# Mutating a nanobody against a DUF2845 protein

The target is the DUF2845 domain-containing protein from Atopomonas hussainii.

Target sequence: MKAIPLSLTLLAGLLMASQAHAMRCGSKLVNEGDLAFEVLERCGEPKSRDIVGYTLSYDQRREFKIEEWIYGPKSGVYYILNFEGTRLHRIETRRKQ

Starting nanobody, numbered sequentially along the chain: QVQLQESGGGLVQAGGSLRLSCAASGRIDSSYIMAWFRQTPGKEREFVAAIKLSSGRTLYADSVKGRLTISRGNAKNTVSLQMNVLKPDDTAVYYCAAFPASRRSNLVYWGQGTQVTVSS

Predicted complex (target, then binder):
């Protein structure tokens, strides 16, 4: 039984983890952790905007909306922005087609 | 916890000026972003202006650029909104907001709001 080298597995995992997404709007960038009003000022209104769920704060005392904003296509890519409350939690991409 | 208190609202004639102030107390520091929003009946709160307390860097809504100015106040953890050349369309409840530095925090603190009414 041949063991997969640990360095190769770690390198592949690091490469996957290093693919953080940012969205460009003109000369400005939008990154995870940005505030919703900053995104609107930098990028304008999204193509669509929906409430897709609710989540609780870490201490389970407050309820936050989960919103999905879709921008694009930009160079053949749609950007799916997931907000929790007022903060951009995650940026995902999907190719057009 | 952070408490916010707005002041300076009132009735003013079109073309006039007004200065709003917001004082923050509690567990707040210079890493916070403070902002002004406004709301008219039947509409969602609208972003007006923001300032990062540590750097003084500002951001403005296009609709207010050149007329409204956010700045850090003389007192610690205080911001102001200088409002010039006021129009009836500026009539709204103005809210102060504070956002923690942590980019993972979903918290936002709001003041109770102060009414600004611009008459023709």
């Amino acid at each position: 039984m041949k063991a997969i080298p640990l360095s190769l597995t770690l390198l592949a995992g690091l490469l996957m983890a290093s693919q953080a997404h940012a969205m460009r709007c003109g000369s400005k960038l939008v990154n995870e952790g940005d505030l919703a009003f900053e995104v609107l000022e930098r990028c304008g209104e999204p193509k669509s905007r929906d409430i897709v769920g609710y989540t609780l704060s870490y201490d389970q005392r407050r309820e936050f909306k989960i919103e999905e904003w879709i921008y694009g296509p930009k160079s053949g890519v749609y950007y799916i922005l997931n907000f929790e409350g007022t903060r951009l939690h995650r940026i995902e991409t999907r190719r057009k087609q | 916890q952070v408490q916010l208190q707005e002041s300076g609202g009132g009735l003013v004639q079109a073309g006039g000026s007004l200065r709003l102030s917001c004082a923050a107390s509690g567990r707040i520091d210079s890493s916070y972003i403070m902002a002004w929003f406004r709301q008219t009946p039947g509409k969602e709160r609208e972003f007006v202006a923001a300032i990062k307390l540590s750097s003084g860097r500002t951001l403005y809504a296009d609709s207010v650029k050149g007329r409204l100015t956010i700045s850090r106040g003389n007192a610690k953890n205080t911001v102001s909104l200088q409002m010039n050349v006021l129009k009836p369309d500026d009539t709204a409840v103005y809210y102060c907001a504070a956002f923690p530095a942590s980019r993972r925090s979903n918290l936002v603190y709001w003041g109770q709001g102060t009414q600004v009414t611009v008459s023709s």

All structures and outcomes here are computational predictions, and none comes from a binding experiment.

## 1. Position 99

Mutating phenylalanine 99 to isoleucine, in the binder's CDR3 loop, leaves predicted binding essentially unchanged. Phe99 lies against target Leu35, Phe37 and Thr86, and isoleucine keeps the hydrophobic partners while losing Thr86, so the aromatic ring seems dispensable. Elsewhere, binder Leu107 meets target Arg62, and binder Glu44 approaches the similarly charged target Glu67. The starting design remains the baseline.

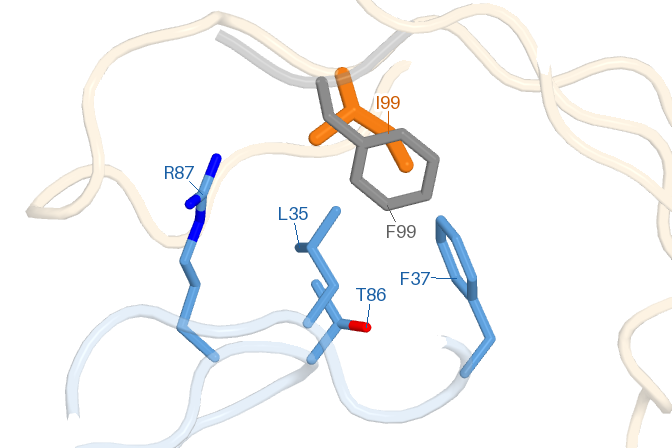
Phenylalanine 99 to isoleucine, with the old side chain in gray, the new one in orange, and target Leu35, Phe37, Thr86 and Arg87 in blue. Throughout, dashed lines are the polar contacts of just the one model drawn; the text follows the consensus of the predictions, so the two can differ.

## 2. Position 106

Changing asparagine 106 to tryptophan in CDR3 weakens predicted binding. Asn106 rests against target Phe64 and Glu84, whereas the mutant cannot be placed reliably on the target. An aromatic partner for Phe64 is chemically plausible, but the indole may need more room than this site offers.

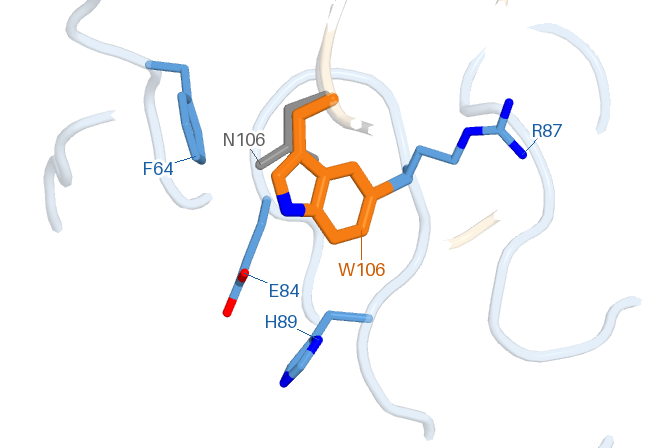
Asparagine 106 to tryptophan, beside target Phe64, Glu84, Arg87 and His89.

## 3. Positions 50, 59 and 106

This mutant combines alanine 50 to valine and leucine 59 to valine in CDR2 with asparagine 106 to lysine, and it ranks far lower. In the baseline, Ala50 and Leu59 both touch target Phe37, and Leu59 also reaches target Glu38 and Glu41. The mutant has no dependable binding geometry, and altered packing around Phe37 cannot be separated from the effect of the long, charged lysine.

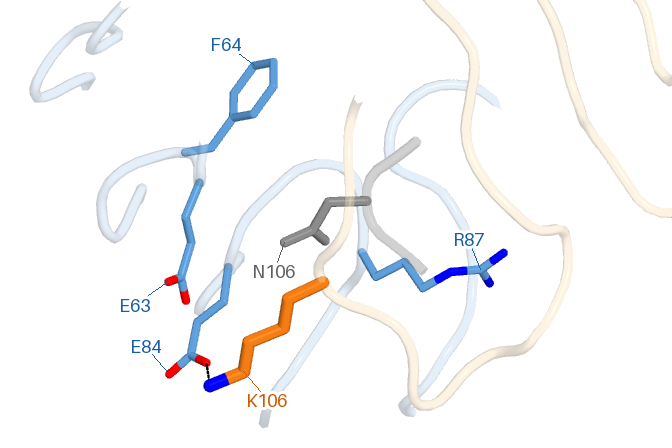
Asparagine 106 to lysine, with target Glu63, Phe64, Glu84 and Arg87.

## 4. Position 50

With alanine 50 to tyrosine, predicted affinity decreases. The alanine methyl group sits against the ring of target Phe37, and with tyrosine there the arrangement of the complex becomes uncertain. A small residue probably leaves space that the target's ring needs.

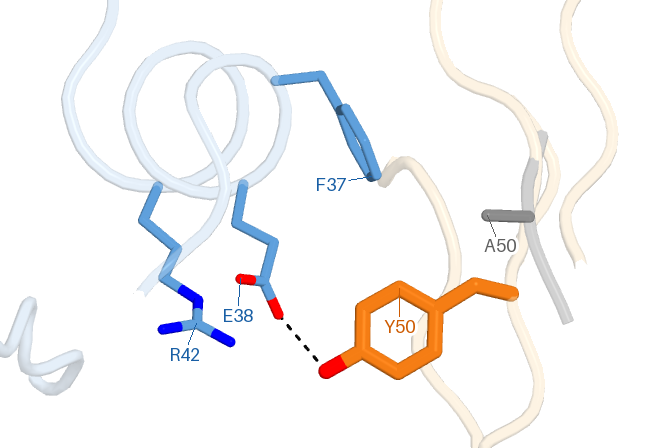
Alanine 50 to tyrosine, near target Phe37, Glu38 and Arg42.

## 5. Positions 33, 99 and 101

Isoleucine 33 to valine in CDR1, together with phenylalanine 99 to glycine and alanine 101 to tryptophan in CDR3, greatly reduces predicted binding. In the baseline, Ile33 grazes target Leu35 and Phe37, and Ala101 grazes target Arg87. The mutant yields no trustworthy complex. Glycine removes the hydrophobic side chain that isoleucine still supplied at 99, a plausible cost, though either accompanying mutation could contribute.

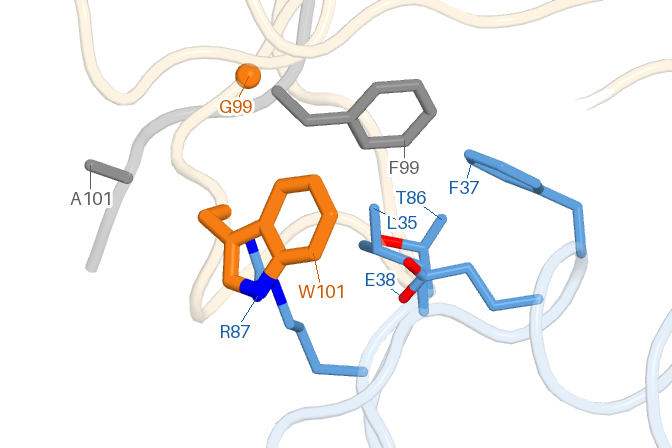
Phenylalanine 99 to glycine and alanine 101 to tryptophan, overlaid on the baseline pose near target Leu35, Phe37, Thr86 and Arg87.

## 6. Position 102

Mutating serine 102 to tyrosine in CDR3 makes predicted binding much weaker. Ser102 hydrogen bonds through its backbone to target Arg87, and the mutant finds no convincing placement. Tyrosine has the same backbone atoms, but its bulk may keep the loop from presenting them properly.

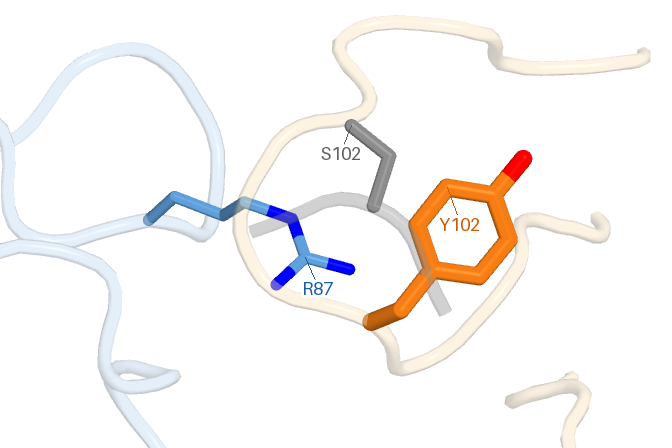
Serine 102 to tyrosine, beside target Arg87.

## 7. Positions 50 and 105

Pairing alanine 50 to valine with serine 105 to asparagine in CDR3 gives a mutant that ranks far lower. Baseline Ala50 contacts target Phe37, and the Ser105 backbone bonds to target Arg87; the new contacts are too uncertain to read. Every mutant that enlarges residue 50 has fared worse, which suggests crowding, but the valine is not tested alone.

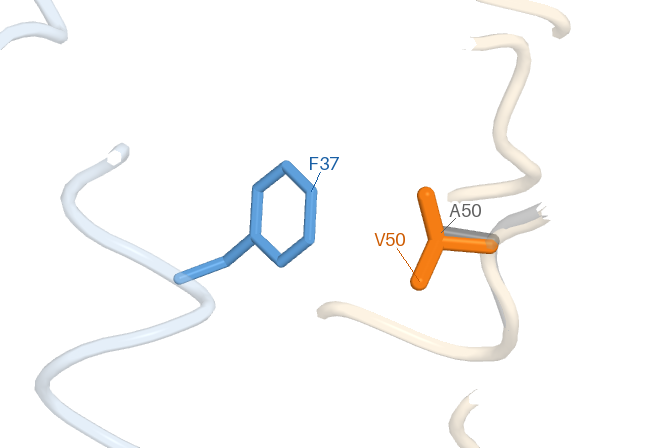
Alanine 50 to valine, superimposed on the baseline pose beside target Phe37.

## 8. Position 102

Changing serine 102 to asparagine improves predicted binding. The contacts do not explain why: serine's backbone hydrogen bond to target Arg87 gives way to only a glancing contact. This mutant becomes the baseline, carrying Asn102 forward.

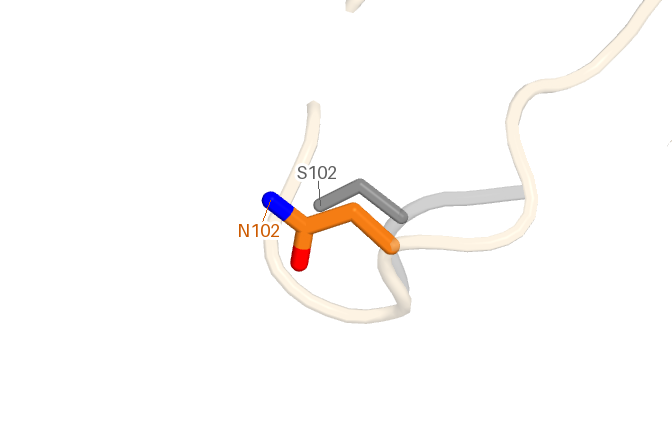
Serine 102 to asparagine, with no target residue near enough to be drawn.

## 9. Position 102

Predicted affinity decreases sharply on mutating asparagine 102 to glycine. Asn102 only brushes target Arg87, yet without its side chain the binder has no well-defined position. Glycine may make the loop too flexible. Taken with the tyrosine result, this suggests a preference for a modest polar side chain.

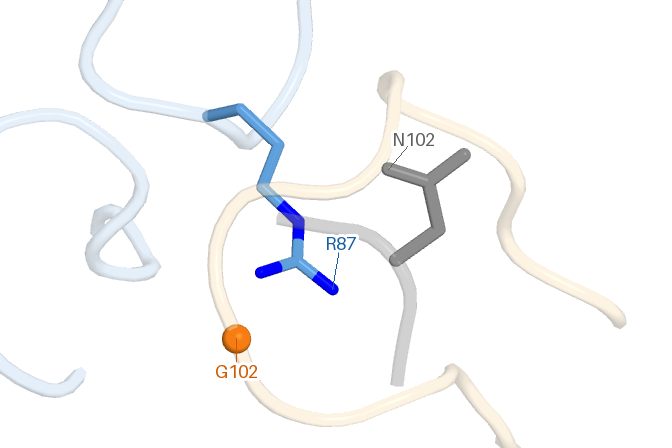
Asparagine 102 to glycine, overlaid on the baseline pose with target Arg87.

## 10. Positions 59 and 99

Leucine 59 to isoleucine and phenylalanine 99 to isoleucine together strengthen predicted binding. Ile59 keeps leucine's target partners, Phe37, Glu38 and Glu41, while Ile99 holds target Leu35 and Phe37 but loses Thr86. The backbone of binder Asn102 now bonds to target Arg87.

Target Glu41 also loses its contact with binder Phe47 and its proximity to binder Asp62, and the latter change may ease repulsion between negative charges. Both isoleucines enter the baseline.

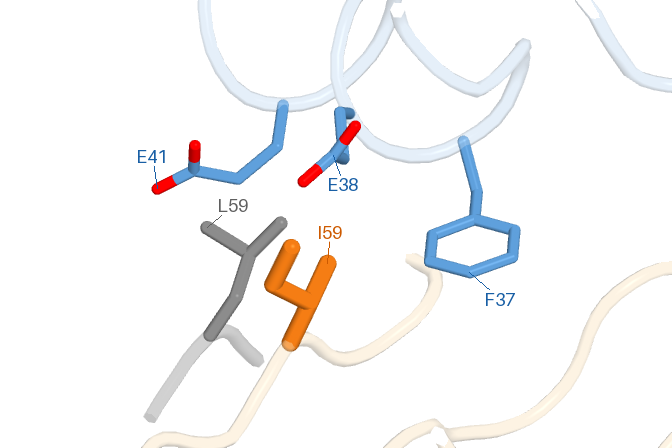
Leucine 59 to isoleucine, with target Phe37, Glu38 and Glu41.

## 11. Positions 101 and 107

A mutant carrying alanine 101 to glutamate and leucine 107 to tryptophan, both in CDR3, ranks far lower. Like alanine, Glu101 only skims target Arg87, forming no salt bridge despite its opposite charge. Trp107 lies against target Arg62 and Phe64, where leucine scarcely reached Arg62.

Meanwhile, binder Ile59 loses target Glu38, and binder Arg103 is no longer close to target Arg87. The added packing may come at the cost of fit elsewhere, though neither mutation can be singled out.

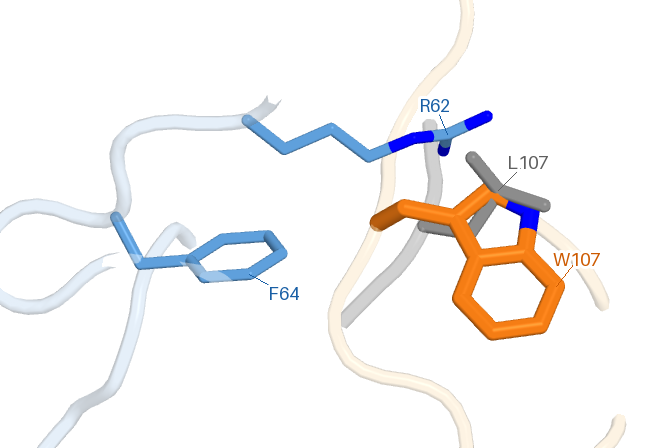
Leucine 107 to tryptophan, beside target Arg62 and Phe64.

## 12. Position 103

Mutating arginine 103 to alanine in CDR3 greatly weakens predicted binding. Arg103 hydrogen bonds to the backbone of target Glu32, lies against Gly33 and forms a salt bridge with Asp34. Alanine has neither the reach nor the charge for this, and no reliable complex emerges. These interactions apparently outweigh any repulsion between Arg103 and nearby target Arg87.

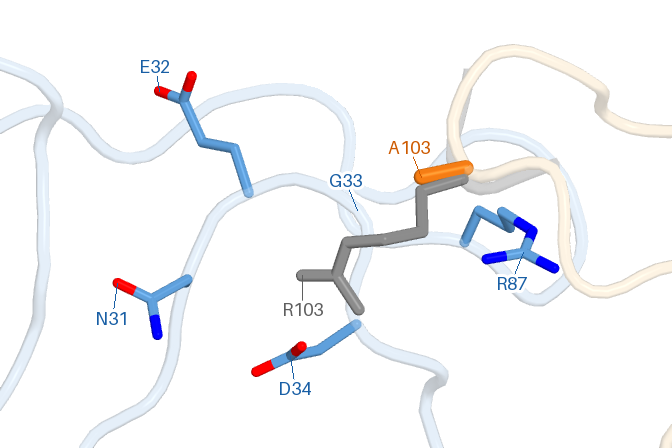
Arginine 103 to alanine, with target Asn31, Glu32, Gly33, Asp34 and Arg87.

## 13. Position 59

Reverting isoleucine 59 to leucine reduces predicted binding. Both isomers contact target Phe37, Glu38 and Glu41, so the difference probably lies in shape, with isoleucine branching closer to the backbone. Because Ile99 stays in place, this mutant isolates a benefit from Ile59, which the baseline retains.

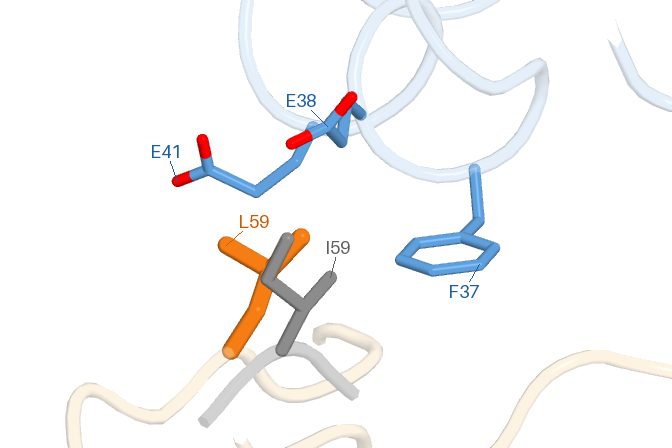
Isoleucine 59 to leucine, near target Phe37, Glu38 and Glu41.

## 14. Position 106

With asparagine 106 to serine, predicted affinity increases. Serine preserves the contacts with target Phe64 and Glu84 and adds hydrogen bonds to the target's Glu84 backbone and His89. Its short hydroxyl-bearing side chain seems to suit a confined polar site, consistent with the tryptophan result.

Binder Leu107 also settles against target Arg62, and binder Arg103 no longer sits near the positive charge of target Arg87. Ser106 joins the baseline.

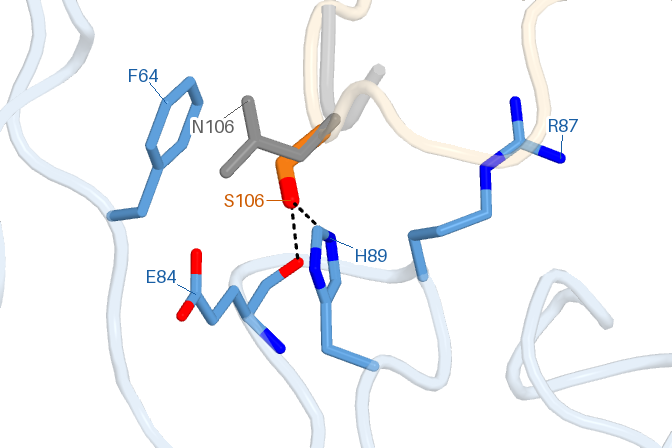
Asparagine 106 to serine, among target Phe64, Glu84, Arg87 and His89.

## 15. Positions 29, 101 and 107

This mutant combines aspartate 29 to serine in CDR1 with alanine 101 to proline and leucine 107 to lysine, and it ranks higher. Residue 29 has no persistent target contact in either form, and residue 101 still just grazes target Arg87. Lys107 trades leucine's packing against target Arg62 for a faint contact with target Phe64.

These contacts do not account for the gain. Proline might stiffen CDR3 in a useful shape, but its effect is not isolated. All three mutations pass into the baseline.

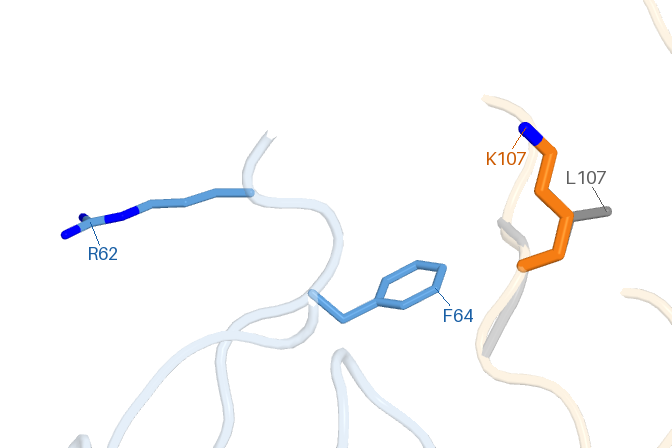
Leucine 107 to lysine, near target Arg62 and Phe64.

## 16. Position 33

Predicted binding is much weaker after mutating isoleucine 33 to arginine. Ile33 makes only light contact with target Leu35 and Phe37, yet the mutant cannot be positioned with any certainty. A long, charged side chain may be hard to accommodate beside this hydrophobic patch.

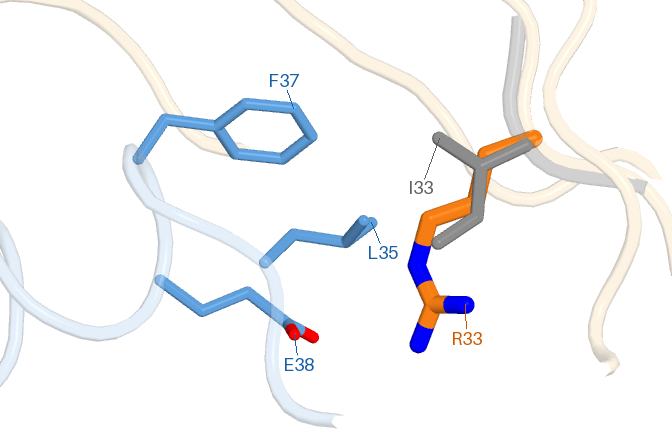
Isoleucine 33 to arginine, superimposed on the baseline pose near target Leu35, Phe37 and Glu38.

## 17. Positions 59 and 106

Combining isoleucine 59 to leucine with serine 106 to aspartate greatly decreases predicted affinity. The placement is unreliable, so the fate of the packing at 59 and the hydrogen bonds at 106 is unknown. Leucine alone was already unfavorable, and aspartate may add to the cost by bringing a negative charge next to target Glu84.

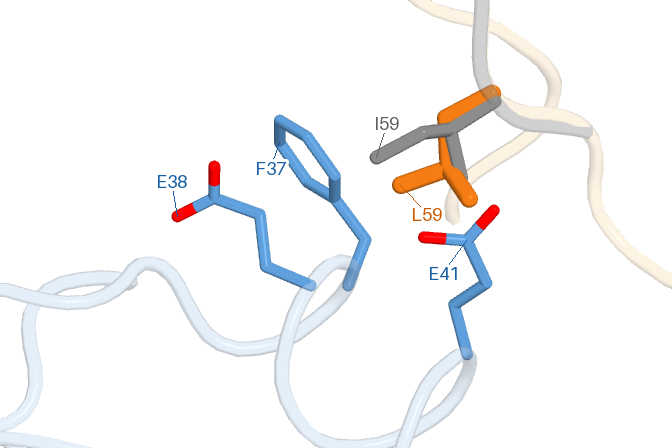
Isoleucine 59 to leucine, overlaid on the baseline pose with target Phe37, Glu38 and Glu41.

## 18. Positions 102, 105 and 106

With asparagine 102 to glycine, serine 105 to lysine and serine 106 to valine, the mutant ranks far lower. In the baseline, the backbones of 102 and 105 bond to target Arg87, and Ser106 bonds to target Glu84 and His89. No clear binding mode remains. Gly102 alone caused a large drop earlier and could be sufficient here, although valine also lacks serine's hydroxyl and lysine might repel Arg87.

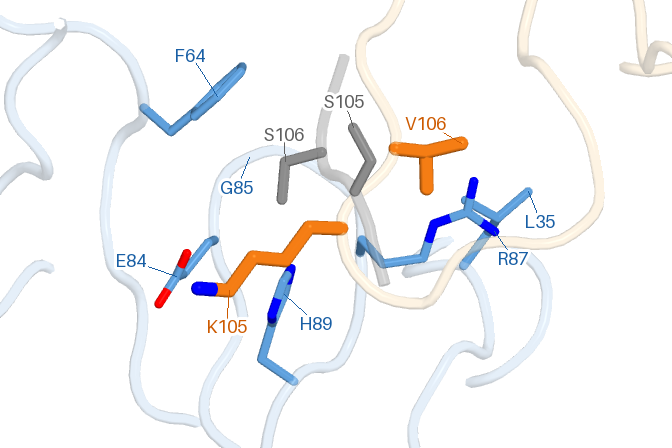
Serine 106 to valine and serine 105 to lysine, overlaid on the baseline pose near target Phe64, Glu84, Arg87 and His89.

## 19. Position 33

Changing isoleucine 33 to methionine sharply reduces predicted binding. The light contacts of Ile33 with target Leu35 and Phe37 give way to an ill-defined complex. Since uncharged methionine fares poorly as well as arginine, charge alone is an unlikely explanation. Isoleucine's compact, branched shape may support the neighboring binder loops, and it stays in the baseline.

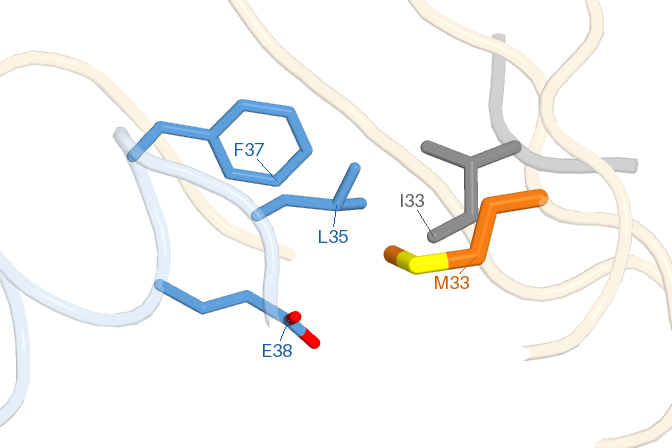
Isoleucine 33 to methionine, beside target Leu35, Phe37 and Glu38.

## The resulting design

The best design is mutant 15, which ranks far higher than the start. It carries aspartate 29 to serine, leucine 59 to isoleucine, phenylalanine 99 to isoleucine, alanine 101 to proline, serine 102 to asparagine, asparagine 106 to serine and leucine 107 to lysine. Its interface is predicted with confidence.

Final sequence: QVQLQESGGGLVQAGGSLRLSCAASGRISSSYIMAWFRQTPGKEREFVAAIKLSSGRTIYADSVKGRLTISRGNAKNTVSLQMNVLKPDDTAVYYCAAIPPNRRSSKVYWGQGTQVTVSS

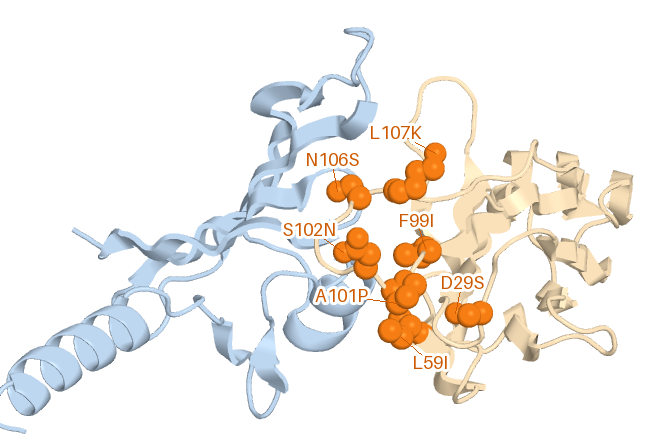
The whole final complex, with the target in pale blue, the binder in pale orange and the side chains that differ from the start as orange spheres.

## What this target wants from a binder

The predictions favor a close hydrophobic fit around target Phe37, supplied by the binder's own framework Phe37 and Phe47 together with Ala50, Ile59 and Ile99. Position 50 does best kept small, and 59 prefers isoleucine to leucine. Position 99, which also covers target Leu35, accepts isoleucine or phenylalanine.

They also favor precise polar contacts from CDR3. The backbones of binder Pro100, Asn102 and Ser105 hydrogen bond to target Arg87, with asparagine the best residue tried at 102. Binder Arg103 provides the length and positive charge to engage target Glu32, Gly33 and Asp34, while a small serine at 106 bonds to the target's Glu84 backbone and His89. In the final model, salt bridges also join binder Glu44 to target Lys65 and binder Arg57 to target Glu41, though no mutant tests them.

The predictions argue against large aromatic residues at binder positions 50, 102 and 106, glycine at 102, and the loss of Arg103. They likewise disfavor longer side chains in place of binder Ile33, which is best retained even though it makes so little direct contact with the target.